# A minibinder against FliT, one mutant at a time

The target is FliT, a flagellar protein from Paenibacillus. Its binding site is mostly helical, with hydrophobic side chains interspersed among charged and polar ones.

Target sequence: MDNVIDQLEEITQSIMVSLSHSSFEDLENFVEERQRIIDHINHLKLEKPITSEQFIRLQEILKCDPLILDKMLELKNEASNWLQQRGQAKVRSHAYEMVYTPDSILMDKKN

Starting binder, 80 residues in three helices: MSFRSLFKAILIQRIALLIILAEYAFQNSGSDEGRKLYIEFIKEIARLFDAIAKIESSSPEEEEEFIKALLEEEAEEEEE

This is the structural model for those sequences.
Amino acid sequence: MDNVIDQLEEITQSIMVSLSHSSFEDLENFVEERQRIIDHINHLKLEKPITSEQFIRLQEILKCDPLILDKMLELKNEASNWLQQRGQAKVRSHAYEMVYTPDSILMDKKN
Amino acid sequence: MSFRSLFKAILIQRIALLIILAEYAFQNSGSDEGRKLYIEFIKEIARLFDAIAKIESSSPEEEEEFIKALLEEEAEEEEE
């Protein structure tokens, strides 16, 4: 049990120290690794209850989640703003082309 | 993975860890302190399930609002 909680603390500390520079992919990798570790904790817990020290360590790990979720929200908002600005720029460019060459160029960039 | 799926995955993992903590608190619920801890973990678990349900039924703008509200509540409770 202690070794598995060590692993959970390690990945949590790693993402927290780099959180300001974390990408969406970094957070995906963190979540995938955390899931494997949680599955292992649940398996080991079937054989032996957690100790009071292990309880405290898990509580401390959970305190990081609000900060991690806040970073995810920040990345979502940045992606939304970028797409909105790109869509507006595309609309303006298309409007100018319609004035001069109404039957011309399809806008080829879309999601 | 989408942003919505990533938010849900984090919340589901938080619930999984809180269940482990709630089980520990329940085993030690002979004291008033142990009972209070158990109740607090169960309340948090319920809030997280509610948040996940709201995220699944919401627009992207509503999703942001629900997550932000959840984060504000979690931060206040951890400080105490």

All structures and outcomes here are computed from models of the interface, not measured. Each mutant is compared with the parent sequence, meaning the best design so far, and only improvements are carried forward. Substitutions always belong to the binder.

## Along the binder's first helix

Q13E, compared with the parent sequence, is predicted to preserve affinity. Binder Q13 hydrogen-bonds to target R34, Q35 and the V31 backbone. Glutamate has a similar shape but a negative charge, and instead forms a salt bridge with target R34 and a hydrogen bond to the Q35 backbone, apparently an even trade.

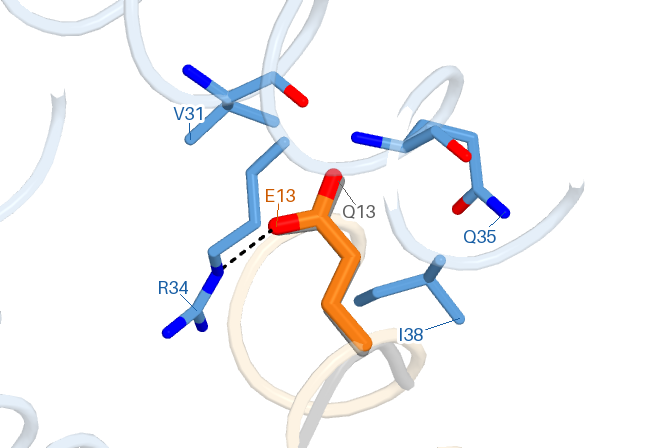
Q13E, with the old side chain gray, the new one orange, and target V31, R34, Q35 and I38 blue. In every panel, a dashed line is a polar contact in that particular model; the description keeps to bonds found in a majority of the models.

R14Q, I20V, F26K and F66I together versus the parent sequence: equivalent in the model. Binder Q14 gives up the salt bridge to target D65 but still meets L62, while the smaller binder V20 still reaches target K45 and I50. The other two positions make no lasting contact with FliT.

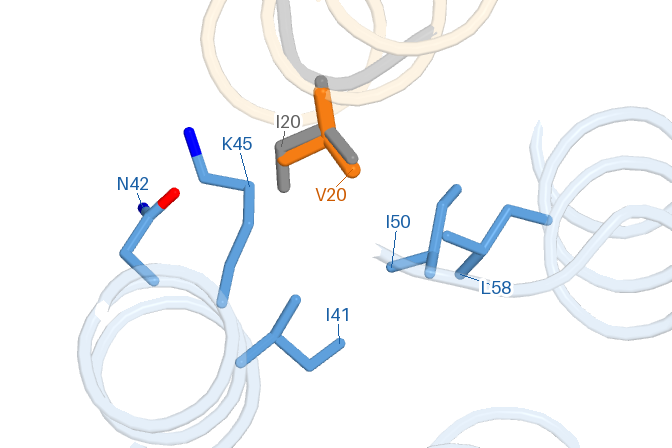
I20V beside target I41, N42, K45, I50 and L58.

The Y24H mutant is expected to be just as able to bind. Binder Y24 lies against target I50, T51, S52 and F55. Histidine keeps all but T51, so a smaller aromatic ring seems sufficient.

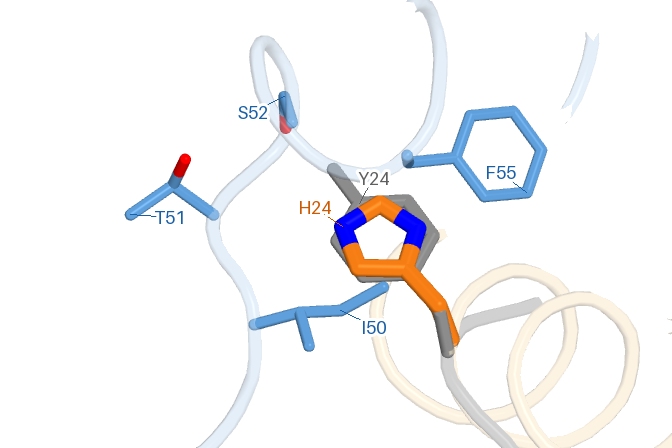
Y24H with target I50, T51, S52 and F55.

The computed outcome of L6I is a complex of unchanged stability. Isoleucine, which branches closer to the backbone, retains target F24, E28 and M72 but lets go of L27 and V31. Fewer contacts need not mean a worse design.

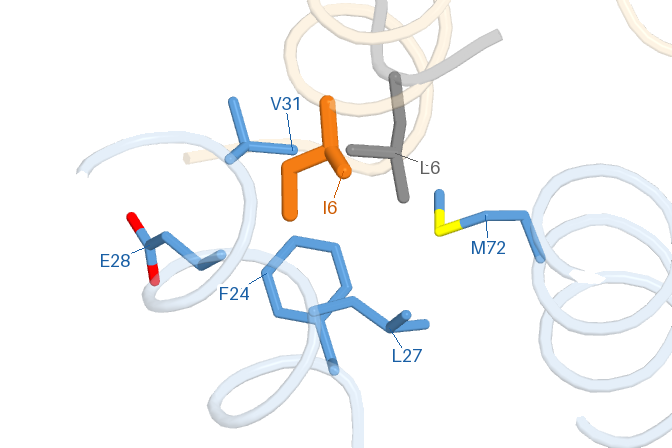
L6I among target F24, L27, E28, V31 and M72.

## The first and third helices and the binder's ends

Carrying F7D, L21E, P60E and E64Y, the binder is predicted to attach less firmly. In the first helix, D7 only grazes the target where phenylalanine covered target M72, L73 and K76, and E21 places a charge against target F55, L58 and L62. In the third helix, positions 60 and 64 lose hydrogen bonds to target K76 and N77, respectively. Carboxylates are costly to pull out of water onto hydrophobic surfaces, which is a plausible cause, though no substitution is isolated.

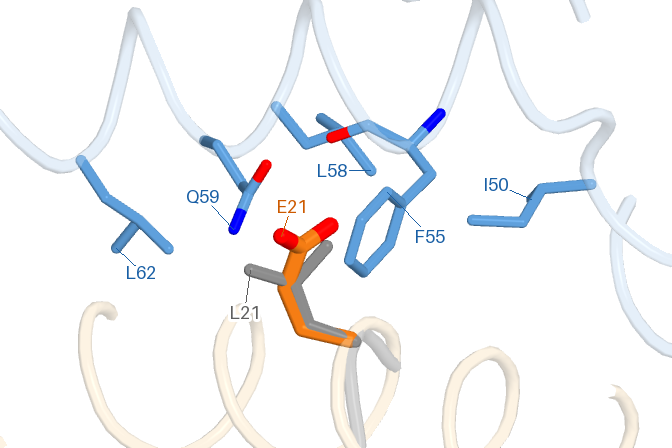
L21E facing target I50, F55, L58, Q59 and L62.

Modelled binding by the F66I mutant surpasses that of the parent sequence, so F66I is carried forward. Neither side chain at this third-helix position steadily touches FliT. Elsewhere, binder I10 exchanges target V31 for I68 and binder L6 loses target E28, but these shifts do not explain the gain. F66I was neutral alongside R14Q, I20V and F26K, suggesting that those companions collectively offset it.

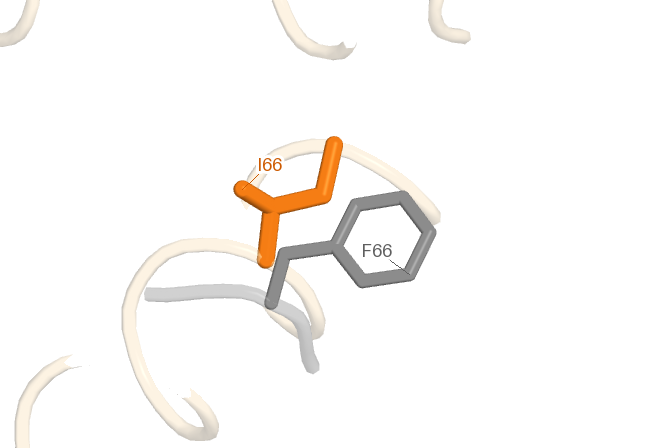
F66I, with no target residue near enough to draw.

S2N is predicted to preserve the affinity of the new parent sequence. In the binder's N-terminal loop, serine and asparagine alike only brush target F24.

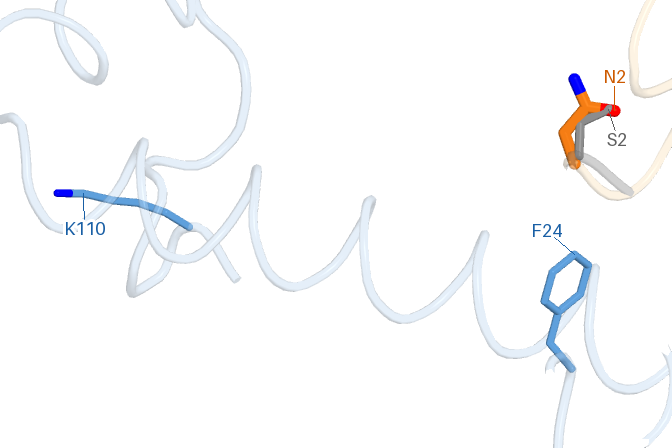
S2N near target F24 and K110.

E78I versus the parent sequence: computed to be equivalent. This position near the end of the third helix has no regular target partner, whether charged or hydrophobic.

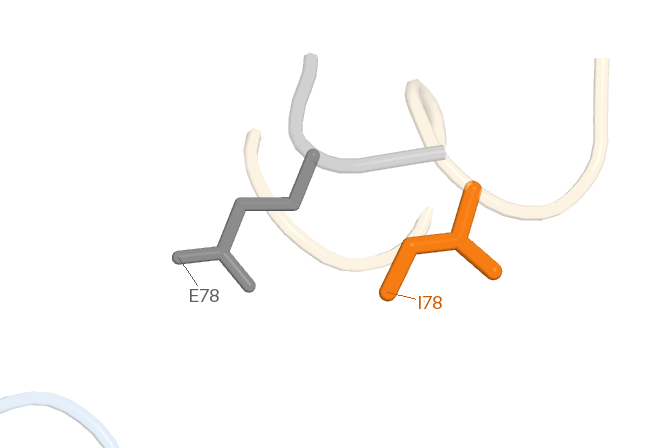
E78I, with the old binder laid onto the new pose and no target residue close enough to show.

## Facing target V31 to I38 and P66 to N77

The combination of M1D, Q13N, Q27E and F41M is expected to leave the binder less able to bind. Binder D1 loses methionine's packing and backbone hydrogen bond with target E28. The shorter binder N13 still hydrogen-bonds to target R34 and Q35, but loses I38 and the bond to the V31 backbone. Binder position 27 stays off the interface, and M41 in the second helix still meets target F55. The losses at positions 1 and 13 are the likeliest causes, although binder I10 and L11 also slip away from target L69.

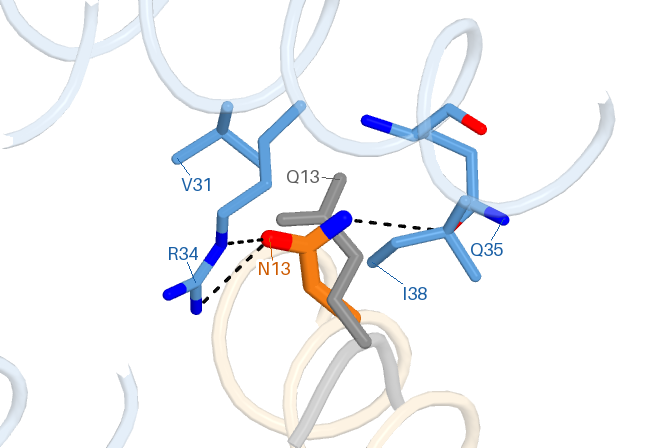
Q13N against target V31, R34, Q35 and I38.

The predicted outcome of I10L, L11I, L18Q and L37R is an equally stable complex. Binder L10 keeps target I68, L69 and M72, while binder Q18 and R37 keep target L62 and F55, respectively. Long polar side chains can pack through their methylene groups, which may explain this tolerance. Binder I11 loses target L69, but binder F7 and I67 pick it up.

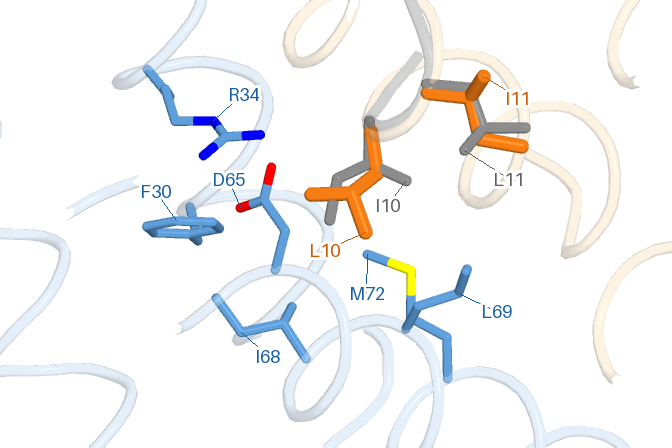
I10L and L11I with target F30, R34, D65, I68, L69 and M72.

With F3N, E63V, E64L and L71M, the binder is expected to attach less firmly. Replacing the ring at binder position 3 forfeits target L75, and E63V removes the salt bridge to target K76. Binder L64 touches target L73 and K76 but loses the hydrogen bond to N77, and binder M71 no longer meets target P66. Any of these losses could contribute.

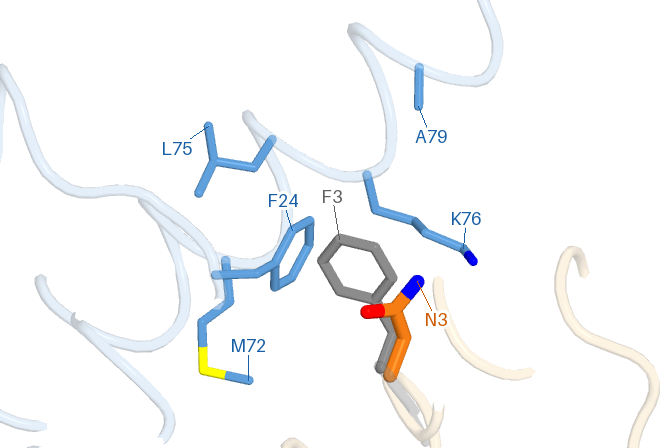
F3N beside target F24, M72, L75, K76 and A79.

Computed binding by the I10T mutant resembles that of the parent sequence. The smaller, more polar threonine loses target I68 but holds L69 and M72, perhaps through its methyl group.

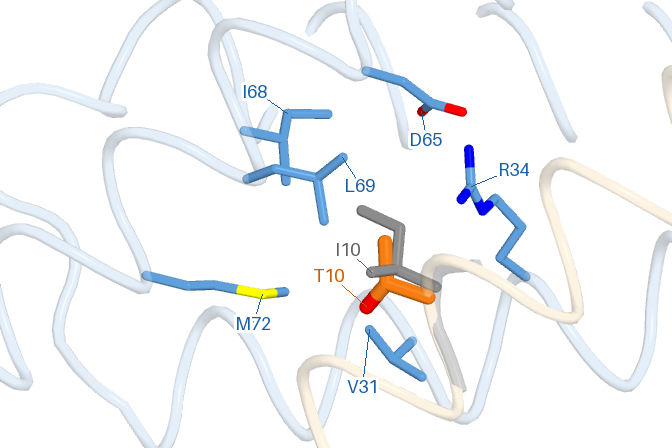
I10T near target V31, R34, D65, I68, L69 and M72.

## Across the binder's three helices

I39K, S58A, I67V and E79A together are predicted to preserve affinity. Of these binder positions, only 67 steadily contacts FliT, and valine rests on target L73 as isoleucine does.

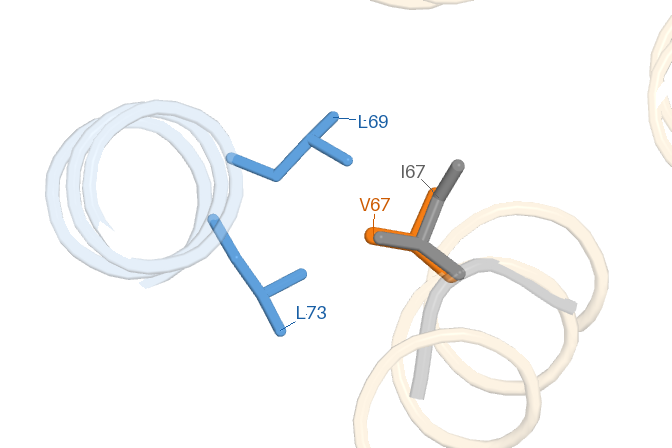
I67V next to target L69 and L73.

F3Y, I10F, Q13F and E56F versus the parent sequence: predicted to be weaker. Binder Y3 keeps the same partners, and position 56 stays clear of the target. Binder F10 adds target F30, V31, R34 and D65 to isoleucine's contacts. Binder F13, however, loses glutamine's hydrogen bonds to target V31, R34 and Q35. A phenyl ring cannot replace those bonds, which may account for the decline.

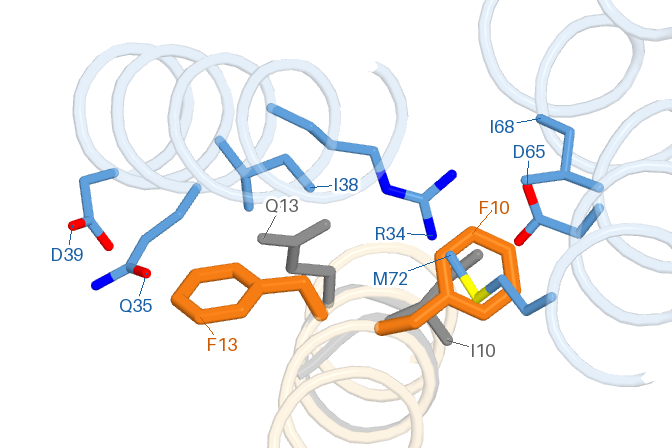
I10F and Q13F with target R34, Q35, I38, D65, I68 and M72.

The mutant with F7A, Y24M, S59M and L71N is expected to be less able to bind. Binder A7 scarcely reaches target M72 and loses L73 and K76. Binder N71 gains hydrogen bonds to target D70 and the P66 backbone but gives up L69. Binder M24 keeps tyrosine's partners, and loop position 59 has none. The new polar bonds apparently fail to repay the lost hydrophobic packing.

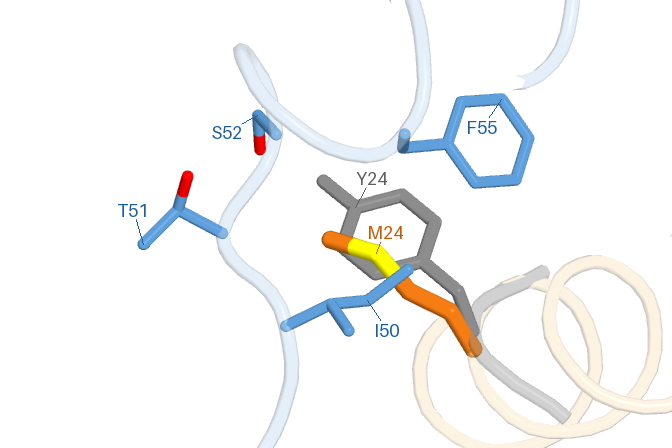
Y24M against target I50, T51, S52 and F55.

The modelled outcome of I10F, Y24H, S57K and E64S is a more stable complex, and all four are kept. Binder F10 again spans target F30, V31, R34, D65, I68, L69 and M72, now with binder Q13 intact. Binder H24 loses target T51 but hydrogen-bonds to S52. Binder S64 trades target L73 and N77 for a hydrogen bond to K76, while binder K57 lies off the interface. Fuller packing by the new phenylalanine is an attractive explanation, since Y24H alone is neutral, but I10F is never tested by itself.

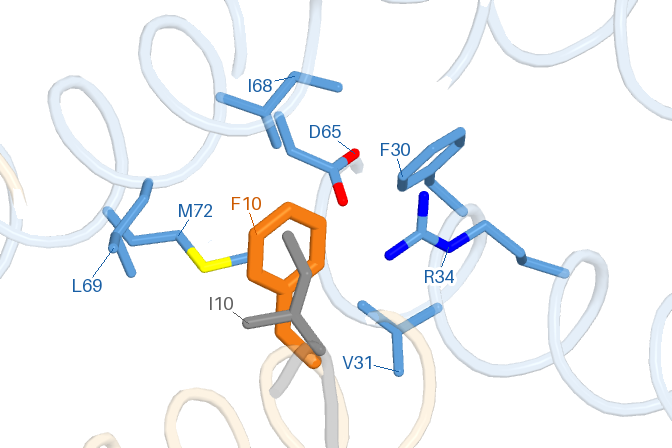
I10F amid target F30, V31, R34, D65, I68, L69 and M72.

## The whole interface

The best design overall carries I10F, Y24H, S57K, E64S and F66I. It is predicted to bind better than the starting binder, with a confidently modelled interface.

Final sequence: MSFRSLFKAFLIQRIALLIILAEHAFQNSGSDEGRKLYIEFIKEIARLFDAIAKIEKSSPEEESEIIKALLEEEAEEEEE

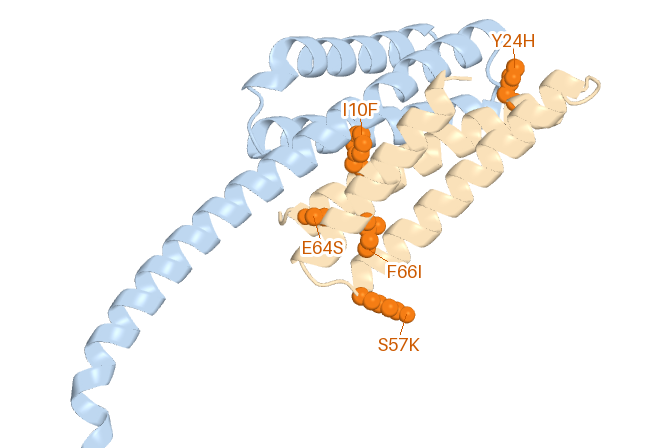
The final complex, with FliT pale blue, the binder pale orange and the side chains that differ from the start as orange spheres.

The predictions favor a binder whose first helix presents a long hydrophobic face. This means aromatic rings at positions 3 and 7 for the patch around target F24, M72, L73 and L75, and a nonpolar residue at 21 for target F55, L58 and L62. Binder position 10 accepts smaller side chains, but phenylalanine reaches furthest across the site. Position 13 seems to need a polar side chain as long as glutamine or glutamate to engage target R34 and Q35. In the third helix, the favored design keeps E63 paired with target K76, leucine at 71 against target L69, and isoleucine at 66, whose benefit appears indirect.

Conservative substitutions at binder positions 6, 24 and 67 are tolerated. The predictions argue against acids at 7 and 21, removing the rings at 3 and 7, and asparagine or phenylalanine at 13, although each of these warnings comes from mutants with several substitutions.